A loop histidine sat at the heart of this site on the DUF551 domain-containing protein from Morganella morganii, its ring held between the VH and VL domains of an antibody Fv. Every structure and binding outcome described here was computed, and none was measured.

Target sequence: MNTNMVRLRKDTAPGRPEFAADCRTRHRQKEMKMEWIKCSEKMPEDRSGVLLWDADIEEVISGHYSHKTQLFYHHGHLIENEITHWCMPPQPPDGG

Starting Fv: VH: EVKLHQSGAELVNPGASVKISCKAPGYDSKKYVIEWVKQRPGHGLEWIGEILPRFGETNYNEKFKDKATFTADTSSNTAYMQLSSLTSDDSAVYYCAKLRLRYWGQGTTVTVSS VL: DIELTQSPSSMYASLGERVTITCKASQDIENSLNWFQQKPGKSPKTLIYHSKRLDDGVPSRFSGSGSGQDYSLIISSLEFEDMGIYYCLQFYTASFTFGGGTKLELK

Predicted structure:
């Protein structure tokens, strides 16, 4: 699992892979090379735990997407800030 | 600055119920949450819970789930908290708040007479 | 529930003094912490959100720092208008909790 600097320079689009490493590390399974997925293109599976780019605070947070409400949540609380990108977190070590 | 407007002070008898309103100018009915907070002298601030008015979803602090009931009327951009079976412990100032408690209403004082 | 321990519970400080108020969480809350100021008879006013972000209209003498379990509110040079009670709030878990407050009085 690569550690990478997930925060982007403020003068570039948040979550742009152009200068950023994968939102997770390069390891295997389907792969380890991942990139941010735009919410405009595809949403996560229902209630799947994912990493989120919160554009209002410019930070990566954890959460999930509800297909019922079409909104993002963290620990059962609605995320009111704008979520623009998501990705799958790294697989747990051994047994993923 | 977003301002939330709460209903006026209440003087009520023990055992009664009270319903506090909170109107938030500029409501976006698609994506908003109203938080409710209690403040008593000597007890600081306590989070009571929250409501997502569009979907009717609520989250309650376990301490208050048998005391408080949240409702909302999205057509009027108004959220409500009903407090039931009032006792002297319920005498407090109650606030509504928005955006992770970044914007606060002016407070509603509830006084339960003895 | 996450417990937030504020220190000190009260203090006296002089105009121009640097003031530090702390808030310790019983677990890592990932910067999910706000700071509020409350003056007598008024509703709380947000100073700092998400641990270190200064809210709109808040003087730059206020700042927030910390991570994990340990957070601080700093007033770089105390002004008379800064008297009041300061609270922290965590919004990381399902049940939000407040610190017990810090009363700041002029010496």
């Amino acid at each position: 699992m690569n550690t990478n600097m997930v925060r982007l320079r403020k003068d570039t689009a948040p979550g742009r892979p152009e200068f950023a490493a994968d939102c997770r590390t390069r390891h295997r399974q389907k792969e380890m090379k991942m990139e941010w997925i735009k919410c405009s293109e595809k949403m996560p599976e229902d209630r799947s735990g994912v990493l989120l780019w919160d554009a209002d605070i410019e930070e990566v947070i954890s959460g999930h997407y509800s297909h019922k409400t079409q909104l993002f949540y963290h620990h059962g609380h609605l995320i009111e800030n704008e979520i623009t990108h998501w990705c799958m977190p790294p697989q747990p070590p051994d047994g993923g | 600055e977003v301002k939330l407007h709460q209903s006026g002070a209440e003087l009520v008898n023990p055992g009664a119920s009270v319903k506090i309103s909170c109107k938030a100018p500029g409501y976006d009915s698609k994506k908003y949450v109203i938080e409710w907070v209690k403040q008593r002298p000597g007890h600081g601030l306590e989070w009571i819970g929250e409501i997502l008015p569009r979907f009717g979803e609520t989250n309650y602090n376990e301490k208050f789930k048998d005391k408080a009931t949240f409702t909302a009327d999205t057509s009027s951009n108004t959220a409500y908290m009903q407090l039931s079976s009032l006792t002297s412990d319920d005498s407090a100032v109650y606030y509504c708040a928005k955006l992770r408690l970044r914007y606060w209403g002016q407070g509603t004082t509830v006084t339960v007479s003895s | 529930d996450i417990e937030l321990t504020q220190s000190p519970s009260s203090m006296y400080a002089s105009l121009g003094e640097r003031v530090t108020i702390t808030c310790k969480a019983s677990q890592d809350i990932e910067n999910s912490l706000n700071w509020f100021q409350q003056k007598p008879g008024k509703s709380p006013k947000t100073l700092i959100y998400h641990s270190k972000r200064l809210d709109d209209g808040v003087p730059s003498r206020f700042s927030g720092s910390g991570s994990g379990q340990d957070y601080s509110l700093i007033i770089s040079s105390l002004e008379f208008e800064d008297m009041g009670i300061y609270y922290c709030l965590q919004f990381y878990t399902a049940s939000f909790t407040f610190g017990g407050g810090t009363k700041l009085e002029l010496k």

Residues are numbered sequentially along each chain, not by an antibody scheme. Binder residues carry VH or VL, and all others belong to the target.

That histidine, His77, rested against VH Trp47 and VL Phe96, hydrogen-bonded to VH Glu50, and met the backbone of VL Thr93 and VL Ala94. On one side, VH covered the target's Leu71, Leu78 and Glu80. On the other, VL reached Ile57, His74 and His75. This design was the initial running best.

Owing to VH Val33→Asn + VH Leu52→Asp, the predicted complex weakened greatly. Both original side chains had lain against target Leu78, with VH Val33 also touching Glu80. The mutant could not be placed reliably. Polar groups are costly to bury against a leucine, which probably mattered, although neither replacement could be blamed individually.

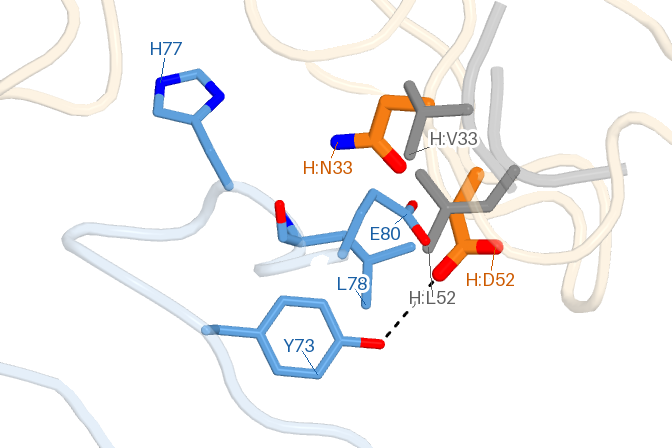
VH Val33→Asn + VH Leu52→Asp near Tyr73, His77, Leu78 and Glu80, with old side chains gray, new ones orange and target residues blue. Dashes in these pictures mark polar contacts in a single prediction; a bond that most other predictions lack is treated as absent in the text.

The VH Phe55→Leu mutant was predicted to leave the Fv less able to bind. The phenylalanine, in CDR-H2, had covered target Thr69 and Leu71. Leucine gave no dependable pose; it kept the hydrophobic character but perhaps lacked the ring's reach and broad face.

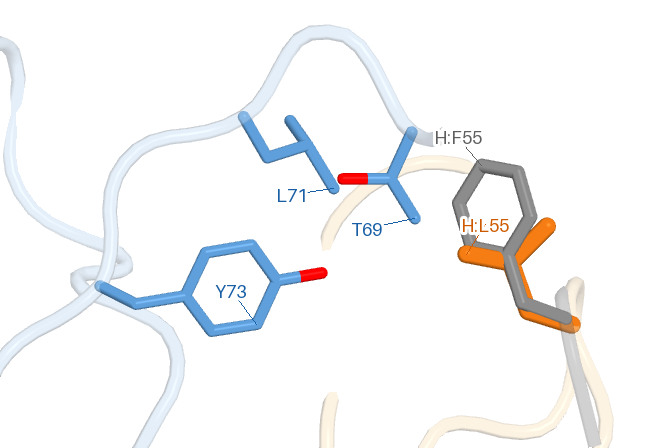
VH Phe55→Leu, overlaid on the earlier pose, beside Thr69, Leu71 and Tyr73.

Benchmarked against the running best, VL His50→Ile + VL Phe96→Glu ranked far lower for predicted binding. The replacements removed rings that had touched target Ile57 and His77, respectively, and the new arrangement was uncertain. Burying a carboxylate where the phenylalanine had been may have been costly, but its share was not isolated.

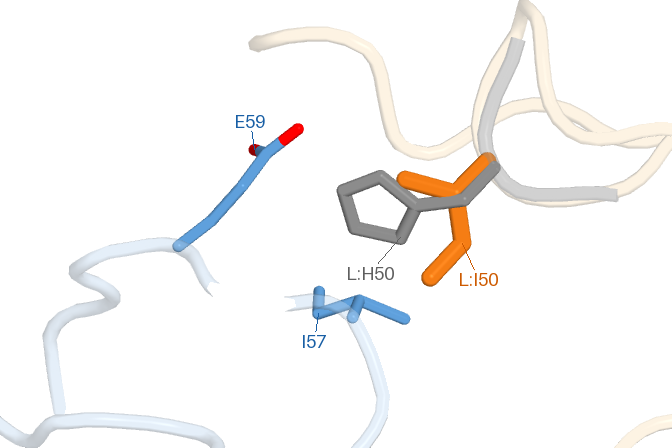
VL His50→Ile, overlaid on the earlier pose, beside Ile57 and Glu59.

VL Arg53→Tyr yielded a much looser binder in the prediction. This CDR-L2 arginine had leaned on target Ile57 and hydrogen-bonded to its backbone. A rigid tyrosine may have been unable to follow the flexible arginine's path, though no trustworthy structure emerged to show it.

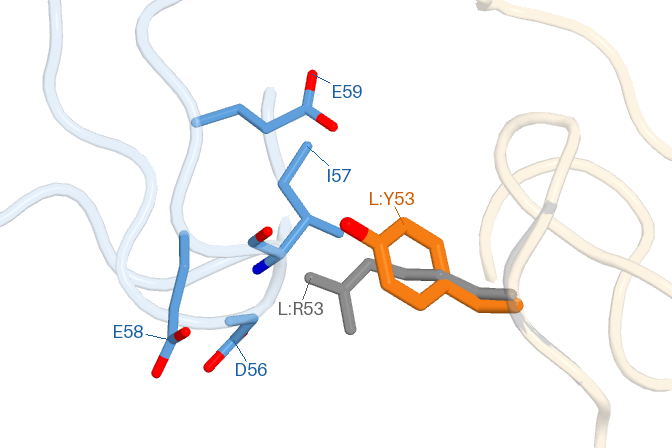
VL Arg53→Tyr, overlaid on the earlier pose, beside Asp56 through Glu59.

In the VH Lys31→His mutant, predicted recognition of the target was far poorer. The CDR-H1 lysine had stretched along target Leu71 and Glu80 and hydrogen-bonded to the Asn81 backbone. Lysine combines a greasy stem with a charged tip, and the shorter, mostly neutral histidine probably could not serve both roles.

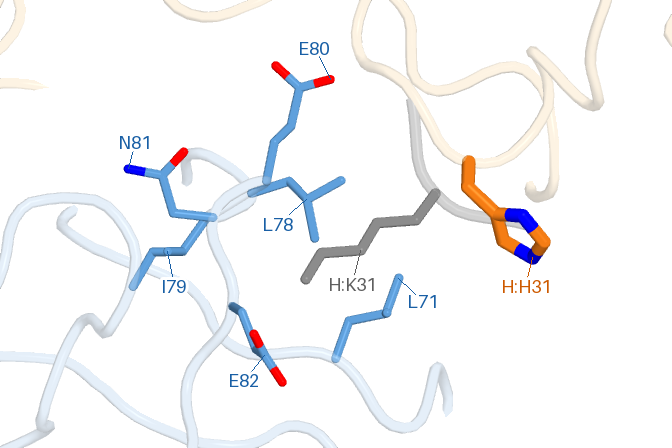
VH Lys31→His, overlaid on the earlier pose, beside Leu71, Glu80 and Asn81.

With VL His50→Val, the modelled complex weakened sharply. Valine might seem a natural partner for target Ile57, which the histidine had touched, yet the mutant found no settled position. Together with the earlier isoleucine mutant, this suggested that a branched aliphatic group was a poor substitute for the flat, polar ring.

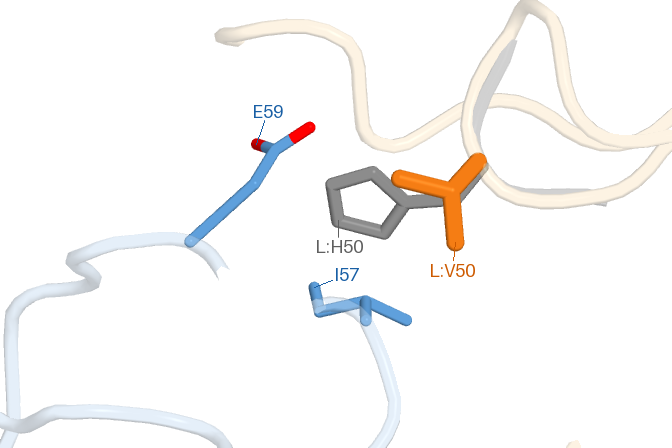
VL His50→Val, overlaid on the earlier pose, beside Ile57 and Glu59.

VH Lys31→Leu was expected to leave the Fv much less able to bind. Leucine could in principle imitate the lysine's stem against target Leu71, but its side chain offered no hydrogen bond to Asn81. Like histidine, it produced no reliable pose, pointing to a need for lysine's length, its amino group, or both.

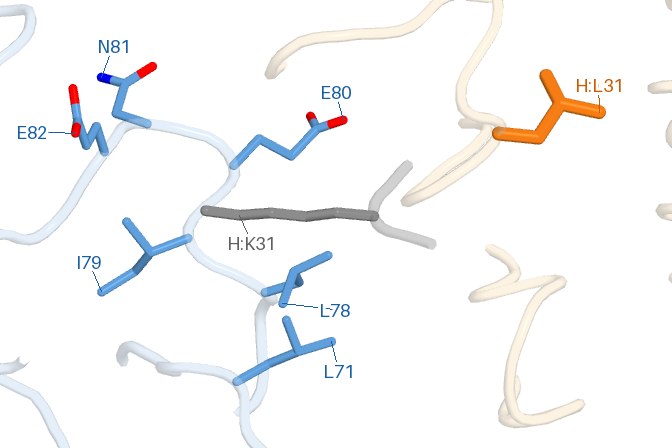
VH Lys31→Leu, overlaid on the earlier pose, beside Leu71, Glu80 and Asn81.

Against the running best, VH Asn59→Asp ranked far lower for computed binding. The CDR-H2 asparagine had hydrogen-bonded to the backbone of target Gly76. Aspartate has nearly the same shape, so although its contacts were unresolved, the likely trouble was a negative charge near a backbone carbonyl.

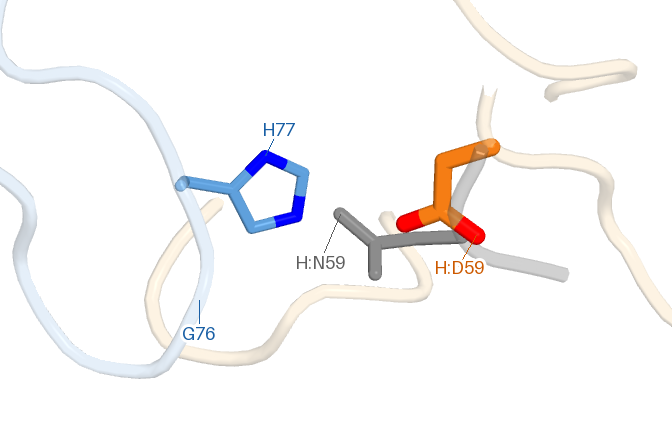
VH Asn59→Asp beside Gly76 and His77.

VH Val33→Arg + VH Leu52→Trp gave a far looser predicted binder. The compact side chains around target Leu78 both became much bulkier, and no convincing complex was obtained. Crowding was a plausible cause. This pair of positions had now tolerated neither small polar residues nor large ones.

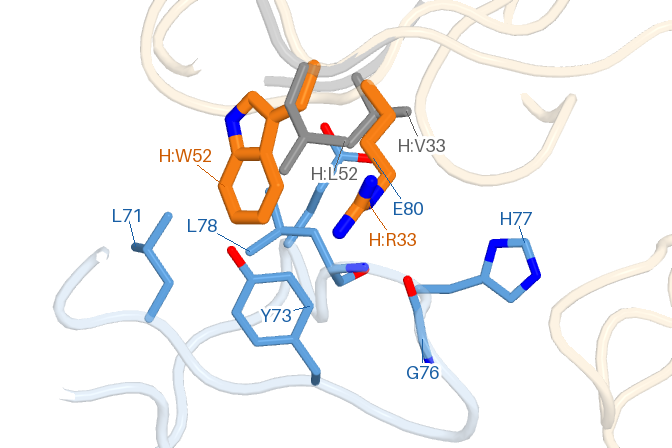
VH Val33→Arg + VH Leu52→Trp, overlaid on the earlier pose, beside His77, Leu78 and Glu80.

In the VH Val33→Ile mutant, modelled recognition was much poorer. Valine had fitted against target Leu78 and Glu80 while its backbone hydrogen-bonded to Glu80. A single added carbon left the pose uncertain, suggesting a space so closely fitted that even a conservative replacement disturbed it.

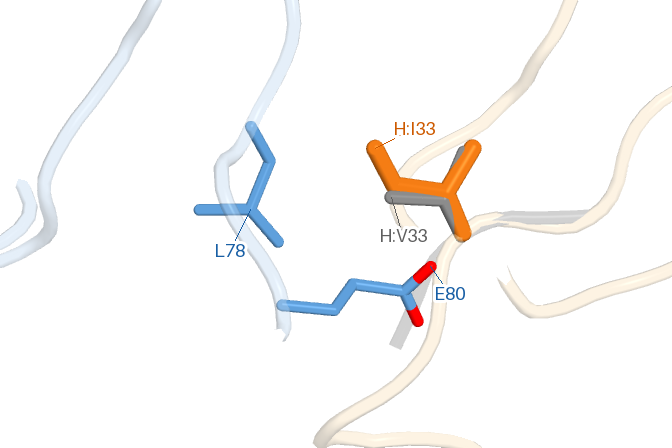
VH Val33→Ile, overlaid on the earlier pose, beside Leu78 and Glu80.

After VL Tyr92→His, the predicted complex stayed about as strong as before. The CDR-L3 tyrosine had rested on target His74 and His75, whereas histidine hydrogen-bonded to His74 through both backbone and side chain. Packing was apparently traded for polar contacts of similar worth, and the replacement was not kept.

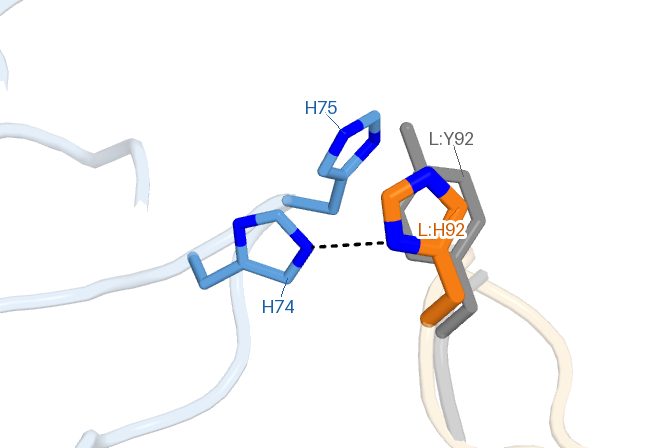
VL Tyr92→His beside His74 and His75.

VH Asn59→Leu was predicted to leave the Fv about as able to bind. Leucine gave up the hydrogen bond to target Gly76 and nestled against Gly76 and His77 instead. Elsewhere, VL Tyr92 gained a backbone hydrogen bond to His74 and lost its packing with His75. The asparagine's bond thus seemed replaceable, supporting charge as aspartate's problem. The running best was unchanged.

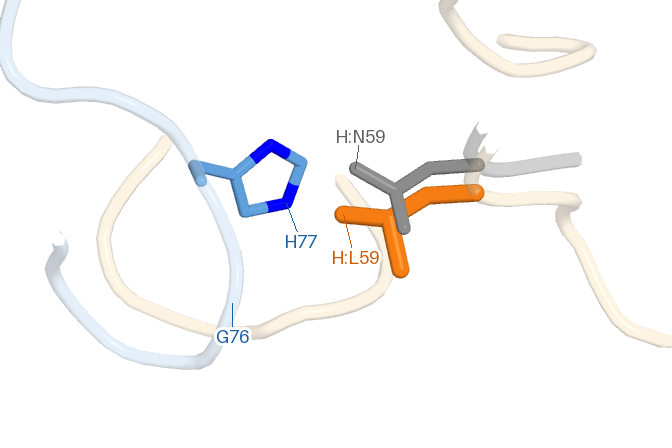
VH Asn59→Leu beside Gly76 and His77.

Compared with the running best, VL Ala94→Asn ranked far lower for predicted binding. Alanine had bonded to target His77 through its backbone, which asparagine also possesses, so that contact alone did not explain the result. The larger side chain may have displaced the loop, but the model was too uncertain to tell.

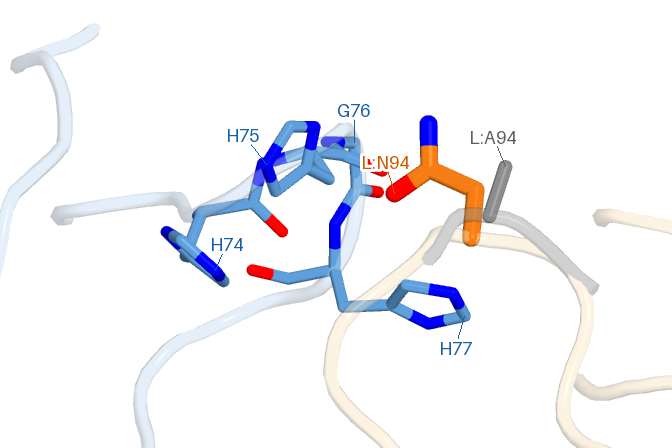
VL Ala94→Asn, overlaid on the earlier pose, beside His74 through His77.

VL Tyr92→Asp yielded a tighter predicted binder and became the running best. In place of the tyrosine's packing, aspartate hydrogen-bonded to target His74 through its side chain and to both His74 and His75 through its backbone. Histidine at this position had not made the His75 bond. That addition, or a carboxylate's suitability as a partner for histidine, may have made the difference.

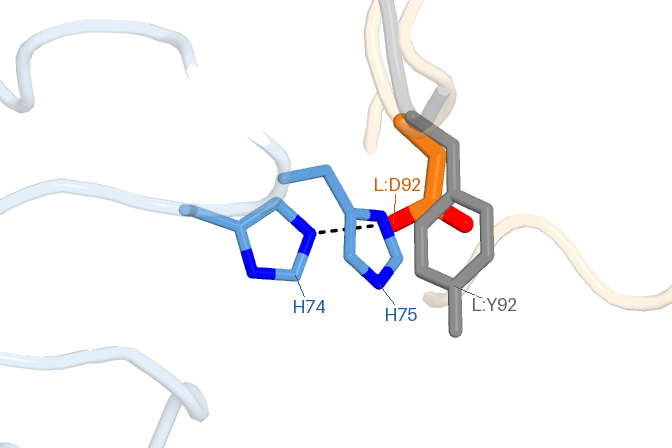
VL Tyr92→Asp beside His74 and His75.

With VL Asn31→Arg + VL Arg53→His added, predicted recognition was better, and both were carried forward. VL Asn31, in CDR-L1, had only grazed target Glu59, whereas arginine formed a salt bridge with it. VL His53 still touched Ile57 but exchanged the hydrogen bond to its backbone for one to Glu59. VL Glu30 also gained a hydrogen bond to Ser62, and VL Tyr49 settled against Ile57. Engaging the acidic Glu59 probably helped, though neither replacement could take sole credit.

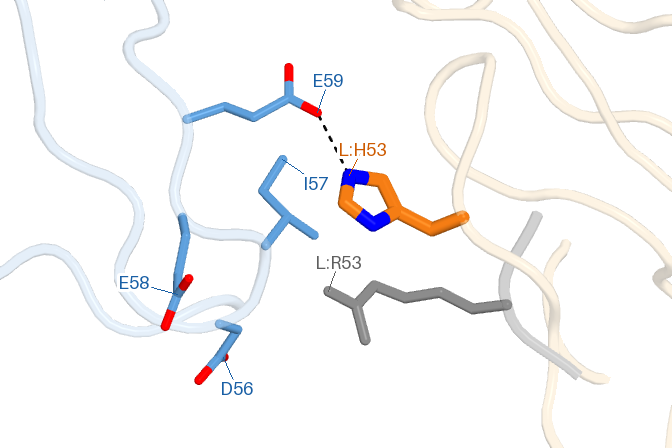
VL Arg53→His beside Asp56 through Glu59.

Owing to VL Phe91→Val + VL Phe96→Ile, the computed complex weakened greatly. VL Phe91 had only brushed target His74, while VL Phe96 had supported His77. No clear pose remained. Both mutants lacking VL Phe96 fared badly, consistent with a need for its ring, but each carried another replacement as well.

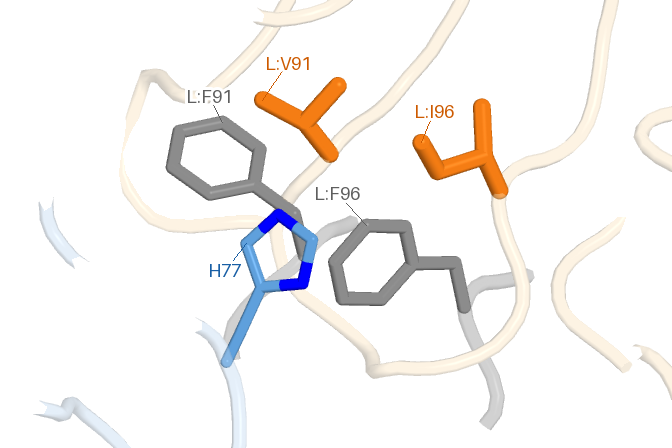
VL Phe91→Val + VL Phe96→Ile beside His77.

VH Leu99→Asn was predicted to leave the Fv better able to bind, and it joined the running best. This CDR-H3 position lost its packing against target Glu80, kept its backbone hydrogen bond there, and gained a hydrogen bond to Asn81. Salt bridges also appeared from VH Lys98 to Glu80 and from VL Lys52 to Glu59, which VL His53 now pressed against too. An amide seemed to suit this polar patch, though the wider adjustments may have contributed.

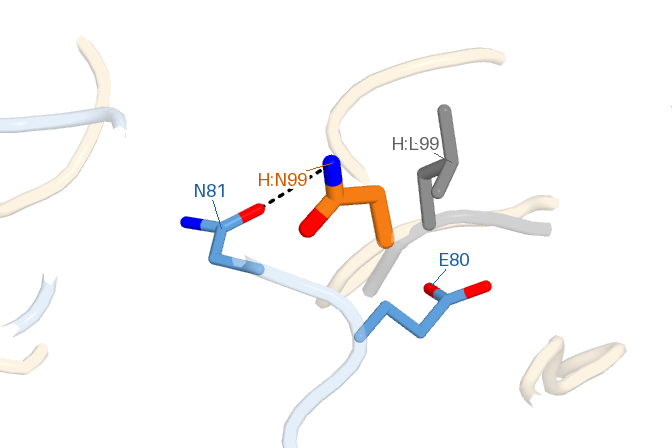
VH Leu99→Asn beside Glu80 and Asn81.

Benchmarked against the running best, VL Glu30→Asp ranked lower for predicted binding and was dropped. Glutamate had hydrogen-bonded to target Ser62, while aspartate made no lasting contact with the target. The charge was the same, so the shorter side chain most likely just failed to reach.

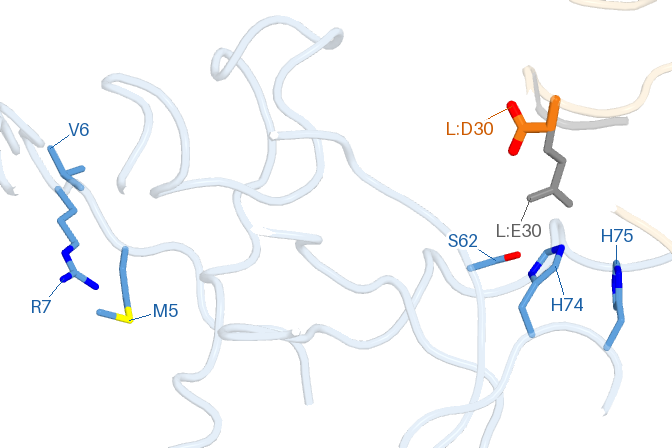
VL Glu30→Asp with Ser62, His74 and His75.

The best design overall combined VH Leu99→Asn + VL Asn31→Arg + VL Arg53→His + VL Tyr92→Asp. It ranked far above the start for predicted binding, and its interface was modelled with moderate confidence.

Final Fv: VH: EVKLHQSGAELVNPGASVKISCKAPGYDSKKYVIEWVKQRPGHGLEWIGEILPRFGETNYNEKFKDKATFTADTSSNTAYMQLSSLTSDDSAVYYCAKNRLRYWGQGTTVTVSS VL: DIELTQSPSSMYASLGERVTITCKASQDIERSLNWFQQKPGKSPKTLIYHSKHLDDGVPSRFSGSGSGQDYSLIISSLEFEDMGIYYCLQFDTASFTFGGGTKLELK

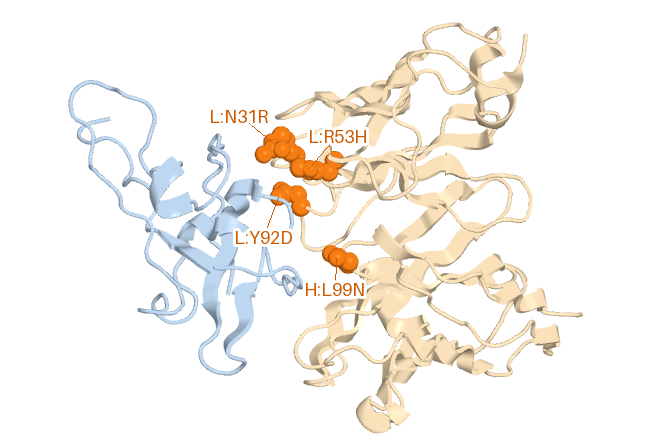
The whole final complex, with the target pale blue, the binder pale orange and side chains that differ from the start as orange spheres.

The predictions favored a binder that preserved a closely fitted core. Around target His77, this meant aromatic rings at VH 47 and VL 96, glutamate at VH 50, a small residue at VL 94 and an uncharged one at VH 59, although VH Trp47 and VH Glu50 were never varied. Over Leu71, Leu78 and Glu80, it meant compact hydrophobes as in VH Val33 and VH Leu52, the ring of VH Phe55 and the long reach of VH Lys31. Beside Ile57, VL His50 was preferred.

The predicted gains came from polar partners around that core: aspartate at VL 92 for His74 and His75, arginine at VL 31 together with histidine at VL 53 for Glu59, and asparagine at VH 99 for Asn81, with a full-length glutamate retained at VL 30 for Ser62. The predictions disfavored extra bulk at VH 33 or VL 94, new negative charge beside Gly76, and aliphatic substitutes for the rings at VH 55 and VL 50.